# Substitutions in a nanobody designed against a monooxygenase

The target was an antibiotic biosynthesis monooxygenase from Pseudomonadota, possibly a single domain of it.

Target sequence: MAIKFIVAVITAESGHADVVQKTLEAAVPVVRQEPGCLQYELHHDQSKPGRFVMVEQWQDAEALKLHSEAPAFRQLSGVLNGRASLDILDLAKIV

Starting nanobody, numbered sequentially along the chain: EVQLVESGGGLVQAGGSLRLSCVASGIIIIGKRMAWYRQPPGNERDWVATIRTTGTEYADSVKGRFTVSRDNAKNTLYLQMNSLEPEDTATYYCWDSLFDIWGQGTLVTVSS

This is the structural model for those sequences.
């Protein structure tokens, strides 16, 4: 079973950075309890206010799929809509 | 159940336009890399266009005529096809790259 490496880049629209950050922070403890979540760590881009990065590892593709269907992600995506852009990078580890 | 369902295909004369839709259910498409492919009759499936949050890419054969877009609130991917040519005749499929999920396809026929 192959570990899924994900980086999600979240860029808040002007005036929405605080609510976006608080929403992402609230999701972290919930998502970390999801089956197969190996890593779920929230960062902010120090050079761009309102830009956040979630660094993720999931046990396999099934775990990631269940996460993408889970209430936590649905709720997060609802808050992001109209307030932030989301870019999901599906990564293959080189080294 | 996770599904991608294409619609909007049909018969159109050369030079015409169509807009295809791909409605996702069971998954949320926000932030994902998604694509359109097409399969001409009797041929293999060809890449048409890719969309990511950071931009779009197009096959040379459709560049300038086709535009891919999405509406996150409607969980729907679109393909606007302008200046259609008989060579564009194909079954068009949408694709979710993260989970390797394909729709059932929608047929576009371009008559001369």

All structures and binding outcomes here were computed, and none was measured.

## Round 1: Arg52Asn

In the model, Arg52Asn appeared to leave the binder far worse at binding the target. Arg52, in CDR2, had only grazed Asp87, Ile88 and Leu89 on a target strand, yet the variant could not be placed reliably. Asparagine is shorter and uncharged, so the loss may have been one of reach or of attraction to Asp87.

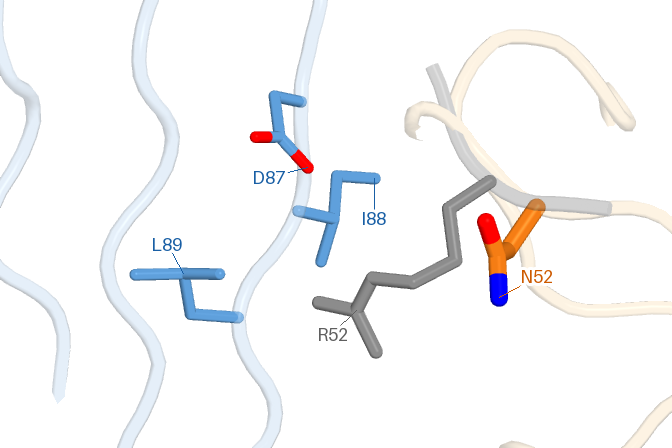
Arg52Asn beside target Asp87, Ile88 and Leu89, with the old side chain gray, the new one orange and target residues blue. Only one of the repeated predictions is pictured each time, with dashes for its possible hydrogen bonds; only those that persist from model to model count as bonds in the text.

## Round 2: Leu98Gln

Variant Leu98Gln behaved computationally as a severely compromised binder. Leu98, in CDR3, had rested against the target's helical Leu64 and strand residue Asp90. With glutamine, no dependable binding arrangement emerged, perhaps because a polar amide made a poor neighbor for the hydrocarbon of Leu64.

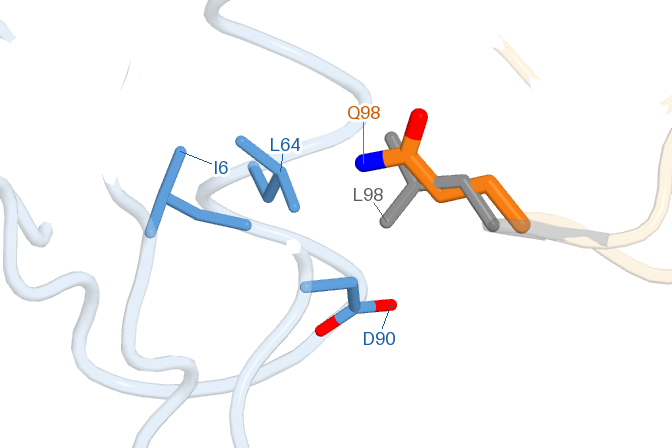
Leu98Gln with target Ile6, Leu64 and Asp90.

## Round 3: Gly31Glu

The Gly31Glu variant was predicted to bind far less avidly than the running best. Gly31, in CDR1, had formed a backbone-to-backbone hydrogen bond with target Ile88, whereas the variant's position on the target was uncertain. Glycine lets main chains approach closely, and adding a side chain may have obstructed that approach.

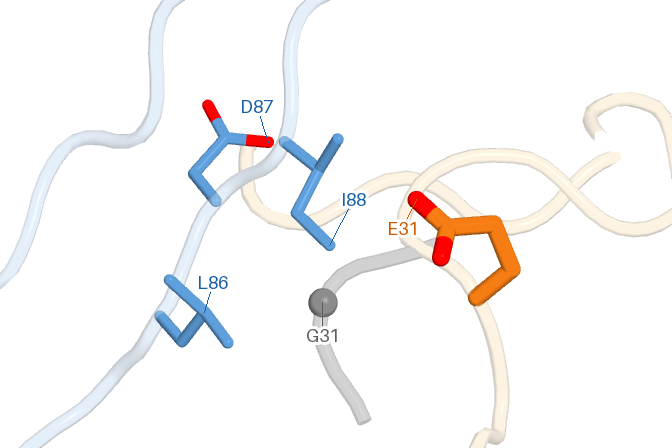
Gly31Glu laid onto the earlier design's pose, with target Leu86, Asp87 and Ile88.

## Round 4: Phe99Trp

As a result of Phe99Trp, much of the predicted affinity was lost. The CDR3 phenylalanine had lain along a target helix, against Leu64, Lys65 and Ser68. Tryptophan preserved the aromatic character but gave no trustworthy complex, suggesting that its double ring was too large for this surface.

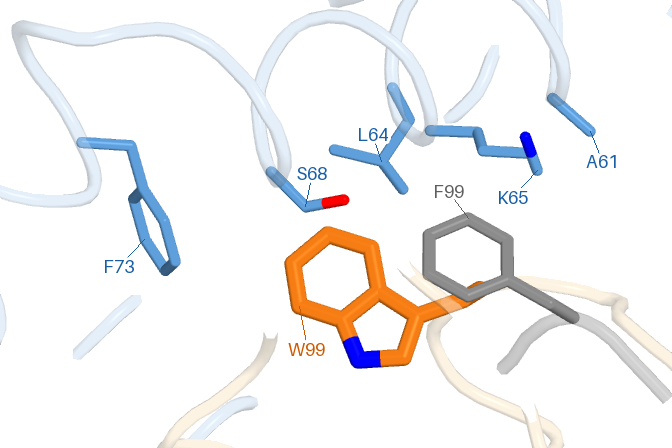
Phe99Trp with target Ala61, Leu64, Lys65, Ser68 and Phe73.

## Round 5: Arg52Tyr and Phe99Tyr

With Arg52Tyr and Phe99Tyr in place, the modelled binder greatly underperformed the running best. One substitution removed the positive charge near target Asp87, and the other added a hydroxyl to the ring lying against Leu64, Lys65 and Ser68. The complex became uncertain, and either change or both could have been responsible.

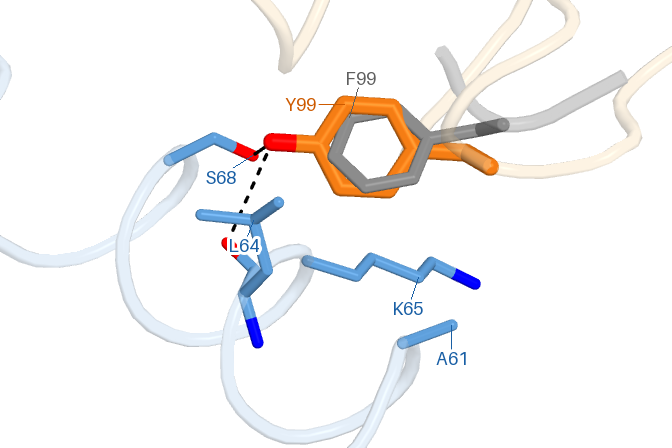
Phe99Tyr with target Ala61, Leu64, Lys65 and Ser68.

## Round 6: Leu98Val

In the model, Leu98Val appeared to leave the binder much poorer at binding, with no well-defined placement. Valine is nonpolar like leucine, but it is shorter and branches nearer the backbone. Hydrophobicity alone therefore seemed insufficient: the side chain probably also needed the right shape to meet target Leu64 and Asp90.

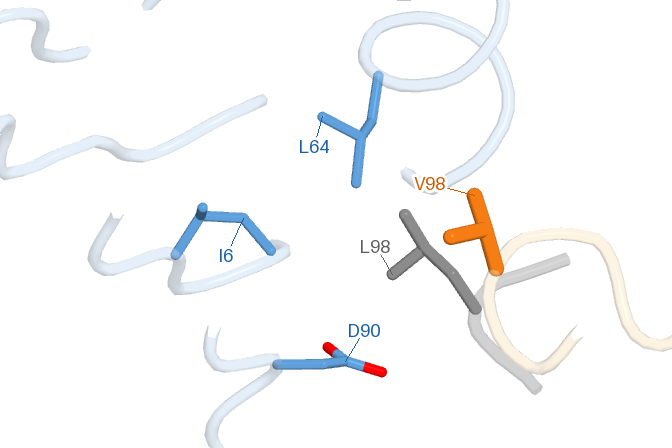
Leu98Val laid onto the earlier design's pose, with target Ile6, Leu64 and Asp90.

## Round 7: Ile28Val

Variant Ile28Val behaved in the prediction as a binder roughly equivalent to the running best. Ile28, in CDR1, had leaned on the target's helical residues Phe73, Arg74 and Ser77, while the smaller valine retained only Phe73. The other contacts apparently contributed little. The substitution was not carried forward.

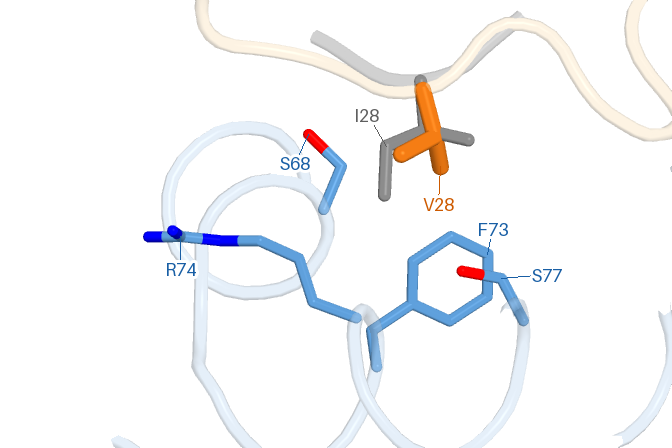
Ile28Val with target Ser68, Phe73, Arg74 and Ser77.

## Round 8: Gly31Val

The Gly31Val variant was expected to bind far less avidly than the running best. Where glycine had hydrogen-bonded to the backbone of target Ile88, valine yielded no credible complex. An uncharged side chain thus fared like glutamate, pointing to limited space or a backbone conformation that favored glycine.

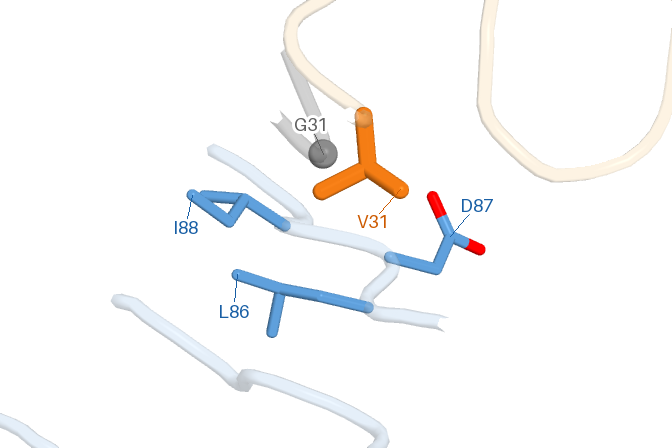
Gly31Val laid onto the earlier design's pose, with target Leu86, Asp87 and Ile88.

## Round 9: Gly26Tyr

As a result of Gly26Tyr, computed affinity fell sharply. Gly26, in CDR1, had merely brushed target Glu69, but the variant could not be positioned with confidence. So marginal a contact did not explain the loss, although the bulky ring may have disturbed the loop itself.

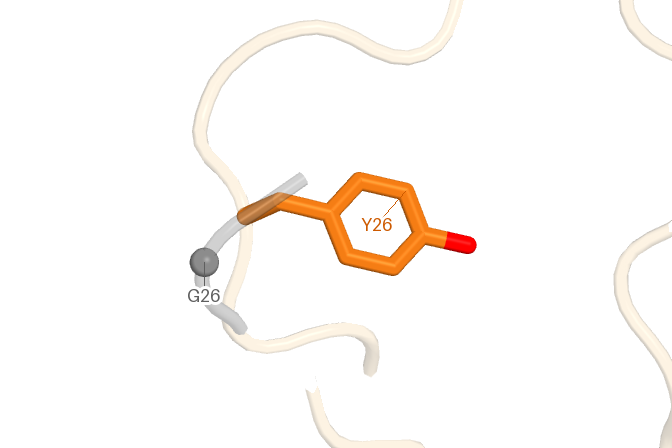
Gly26Tyr laid onto the earlier design's pose, with no target residue close enough to be drawn.

## Round 10: Lys32Leu

With Lys32Leu in place, the binder was predicted to outperform the running best. This CDR1 position made only glancing contact with target Ile88 both before and after, so the contacts did not account for the gain. A nonpolar residue may have suited the neighborhood better than a charged one. The variant became the running best.

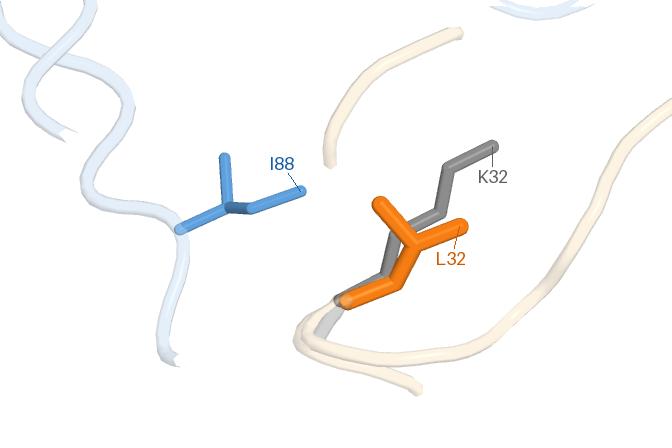
Lys32Leu with target Ile88.

## Round 11: Gly31Phe and Leu98Tyr

In the model, Gly31Phe and Leu98Tyr together appeared to leave the binder far worse at binding. Aromatic rings replaced both the glycine bonded to target Ile88 and the leucine against Leu64 and Asp90, and no reliable complex was found. Crowding was plausible at either position, but the effects could not be separated.

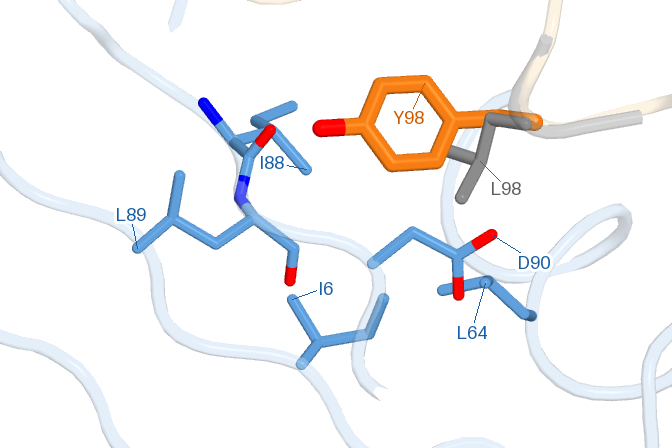
Leu98Tyr laid onto the earlier design's pose, with target Ile6, Leu64, Ile88, Leu89 and Asp90.

## Round 12: Gly31Arg and Leu32Ile

The variant combining Gly31Arg and Leu32Ile behaved computationally as a badly compromised binder. Both positions had adjoined target Ile88, the first through its backbone bond and the second only lightly, and the binding geometry was now unresolved. Earlier results at position 31 made arginine the likelier cause, though isoleucine was not tested alone.

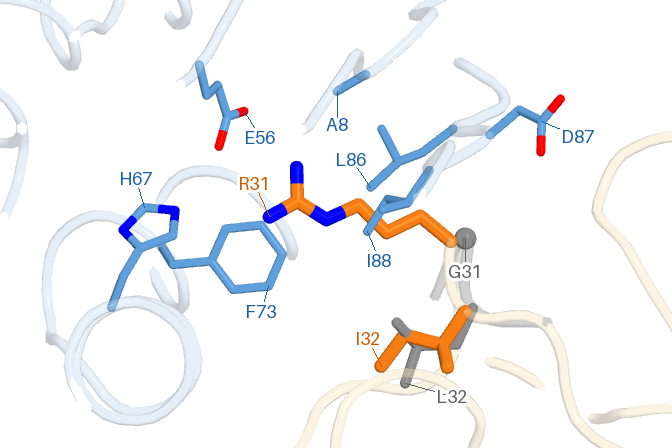
Gly31Arg and Leu32Ile laid onto the earlier design's pose, with target residues including Phe73, Leu86, Asp87 and Ile88.

## Round 13: Gly31Asn

The Gly31Asn variant was predicted to bind much less avidly than the running best. Asparagine can often adopt backbone conformations typical of glycine, yet it too gave no dependable placement. This strengthened the inference that the main-chain bond to target Ile88 left little room for a side chain.

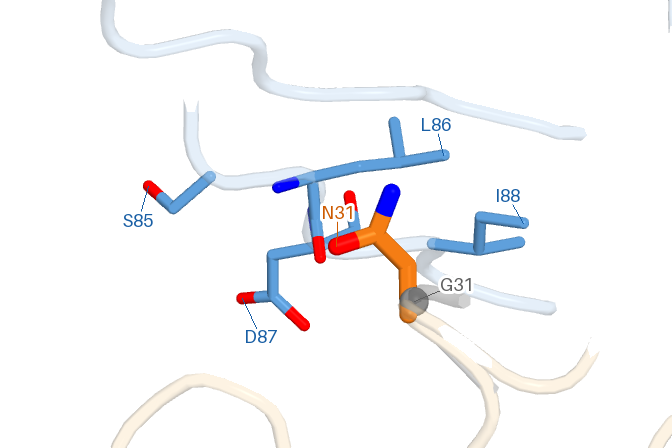
Gly31Asn laid onto the earlier design's pose, with target Ser85, Leu86, Asp87 and Ile88.

## Round 14: Ile30Phe

As a result of Ile30Phe, predicted affinity was gained. Ile30, in CDR1, had rested only on the target's strand residue Leu86. Phenylalanine kept that contact and extended to Ser77 and Leu80 in a helix and Asn81 in the adjoining loop. The ring probably filled a partly hydrophobic space between helix and strand. This variant, which retained Leu32, became the running best.

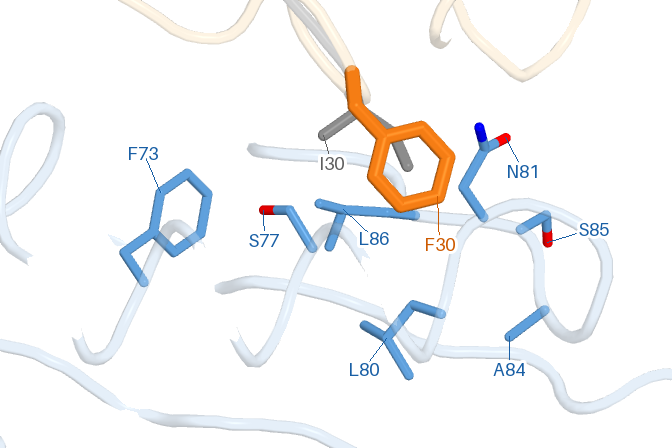
Ile30Phe with target residues including Ser77, Leu80, Asn81 and Leu86.

## Round 15: Arg52Tyr

With Arg52Tyr in place, the modelled binder fell far short of the running best. By this stage Arg52 formed a salt bridge with target Asp87, whereas tyrosine held no consistent contact with the target. Together with the asparagine result, this suggested that a long, positively charged side chain suited the position.

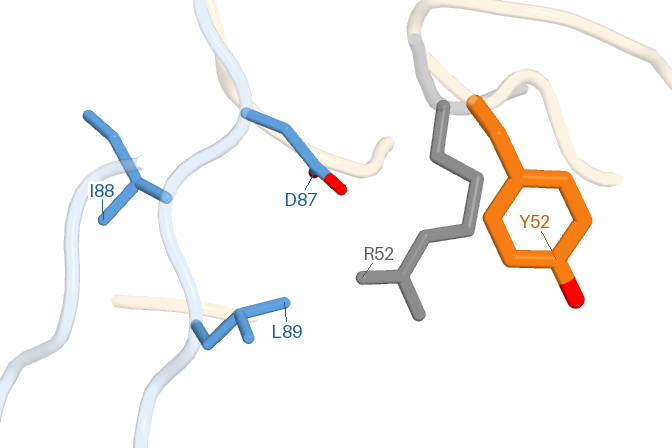
Arg52Tyr with target Asp87, Ile88 and Leu89.

## Round 16: Ile28Asn and Leu98Met

In the model, Ile28Asn with Leu98Met appeared to leave the binder much worse at binding. Asn28 stayed against target Phe73 and hydrogen-bonded to Ser77, but no longer reached Arg74. Met98 kept Leu64 and lost Asp90, while the binder's neighboring Phe99 came away from Ser68. The new hydrogen bond apparently could not offset the poorer packing, though neither substitution could be singled out.

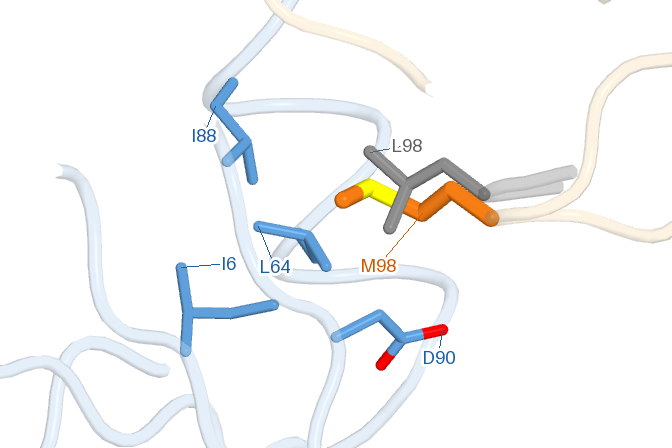
Leu98Met with target Ile6, Leu64, Ile88 and Asp90.

## Round 17: Thr53Gly and Thr54Ser

The variant combining Thr53Gly and Thr54Ser behaved in the prediction as an improved binder. In CDR2, Thr53 had hydrogen-bonded to the backbone of target Leu86 and pressed against Leu86 and Asp87, whereas glycine only skimmed Ser85, Leu86 and Asp87. Position 54, however, went from faint contact with Asp87 to a hydrogen bond.

Elsewhere, the binder's framework residue Asn72 gained a hydrogen bond to target Asn81, and Ile28 lost contact with Ser77. The smaller residues may have let the binder settle differently along the strand, but neither could be credited alone. Both were carried into the new running best.

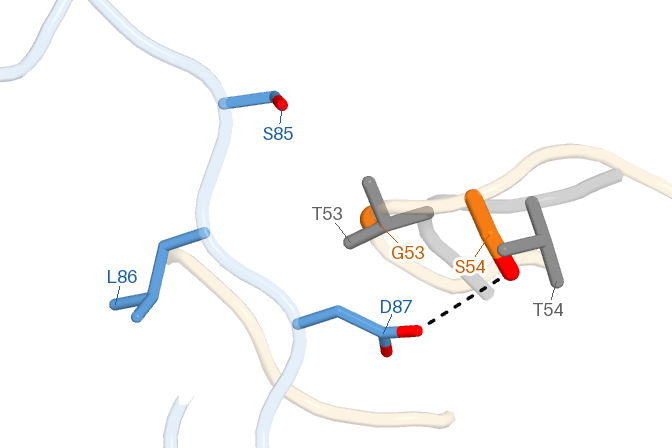
Thr53Gly and Thr54Ser with target Ser85, Leu86 and Asp87.

## Round 18: Leu98Phe

The Leu98Phe variant was predicted to bind less avidly than the running best. Phenylalanine preserved the contacts with target Leu64 and Asp90 and also reached the strand residues Ile6 and Ile88. Broader contact did not mean a better fit, perhaps because the rigid ring sat less comfortably between helix and strands than leucine did.

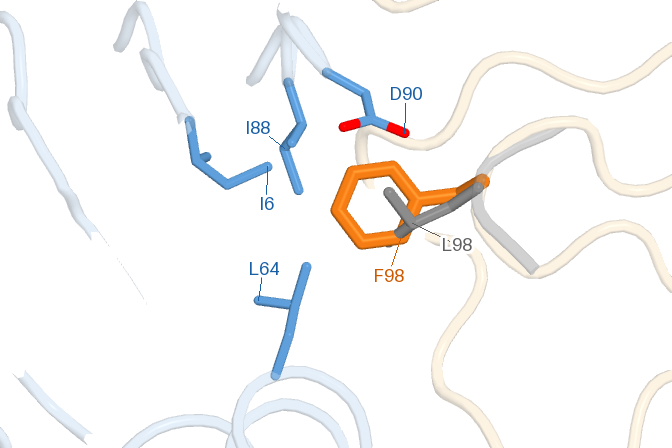
Leu98Phe with target Ile6, Leu64, Ile88 and Asp90.

## Round 19: Gly26Pro

As a result of Gly26Pro, computed affinity was neither appreciably gained nor lost. Proline settled against target Glu69, which glycine had scarcely reached. Binder Ile27 gained packing against Ser68, Ile28 formed a backbone-to-backbone hydrogen bond with it, and Asn72 came to rest against Asn81. However, the salt bridge from Arg52 to target Asp87 disappeared, possibly cancelling these gains. The substitution was not retained.

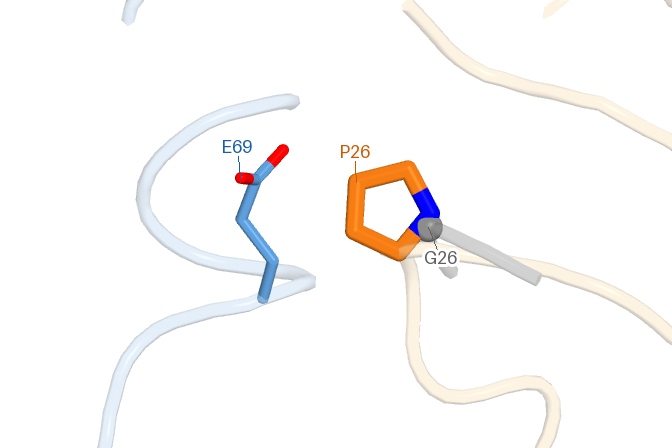
Gly26Pro with target Glu69.

## The resulting design

The best design overall came from round 17 and carried Ile30Phe, Lys32Leu, Thr53Gly and Thr54Ser. It was predicted to bind far better than the starting nanobody, with a confidently modelled interface.

Final sequence: EVQLVESGGGLVQAGGSLRLSCVASGIIIFGLRMAWYRQPPGNERDWVATIRGSGTEYADSVKGRFTVSRDNAKNTLYLQMNSLEPEDTATYYCWDSLFDIWGQGTLVTVSS

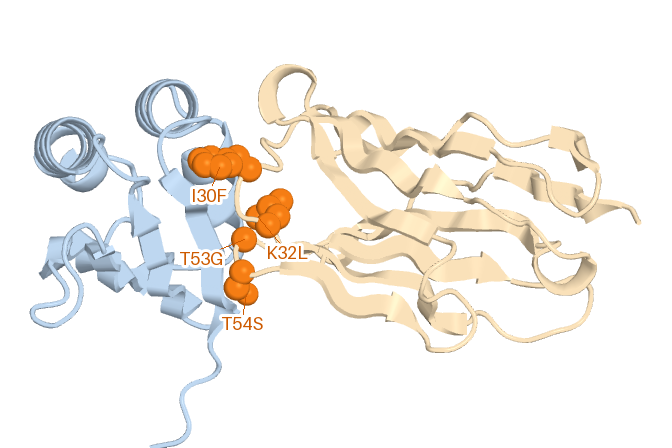
The whole final complex, with the target pale blue, the binder pale orange and side chains that differ from the start as orange spheres.

## What the target asked of a binder

Along the target strand, the predictions favored glycine at binder position 31, hydrogen-bonded through its backbone to Ile88. They also favored Arg52 opposite Asp87, although one variant that kept the arginine lost the salt bridge without a net penalty. The small Gly53 and Ser54 were favored as a pair, with Ser54 bonded to Asp87 and framework Asn72 to Asn81. Leucine was preferred to lysine at position 32, for reasons the contacts left unclear.

The packing positions called for nonpolar side chains of particular shapes. The predictions favored Phe30 against target Ser77, Leu80 and Leu86, Leu98 against Leu64 and Asp90, and Phe99 against Leu64 and Lys65. Position 28, beside Phe73, accepted isoleucine or valine.

The predictions argued against adding a side chain at position 31, replacing Arg52 with a neutral residue, enlarging Phe99 to tryptophan, or making position 98 polar, shorter or aromatic. Position 26 tolerated proline but not tyrosine. Extra bulk was favored at position 30, where there appeared to be room for it, but elsewhere additional contacts were no guarantee of better predicted binding.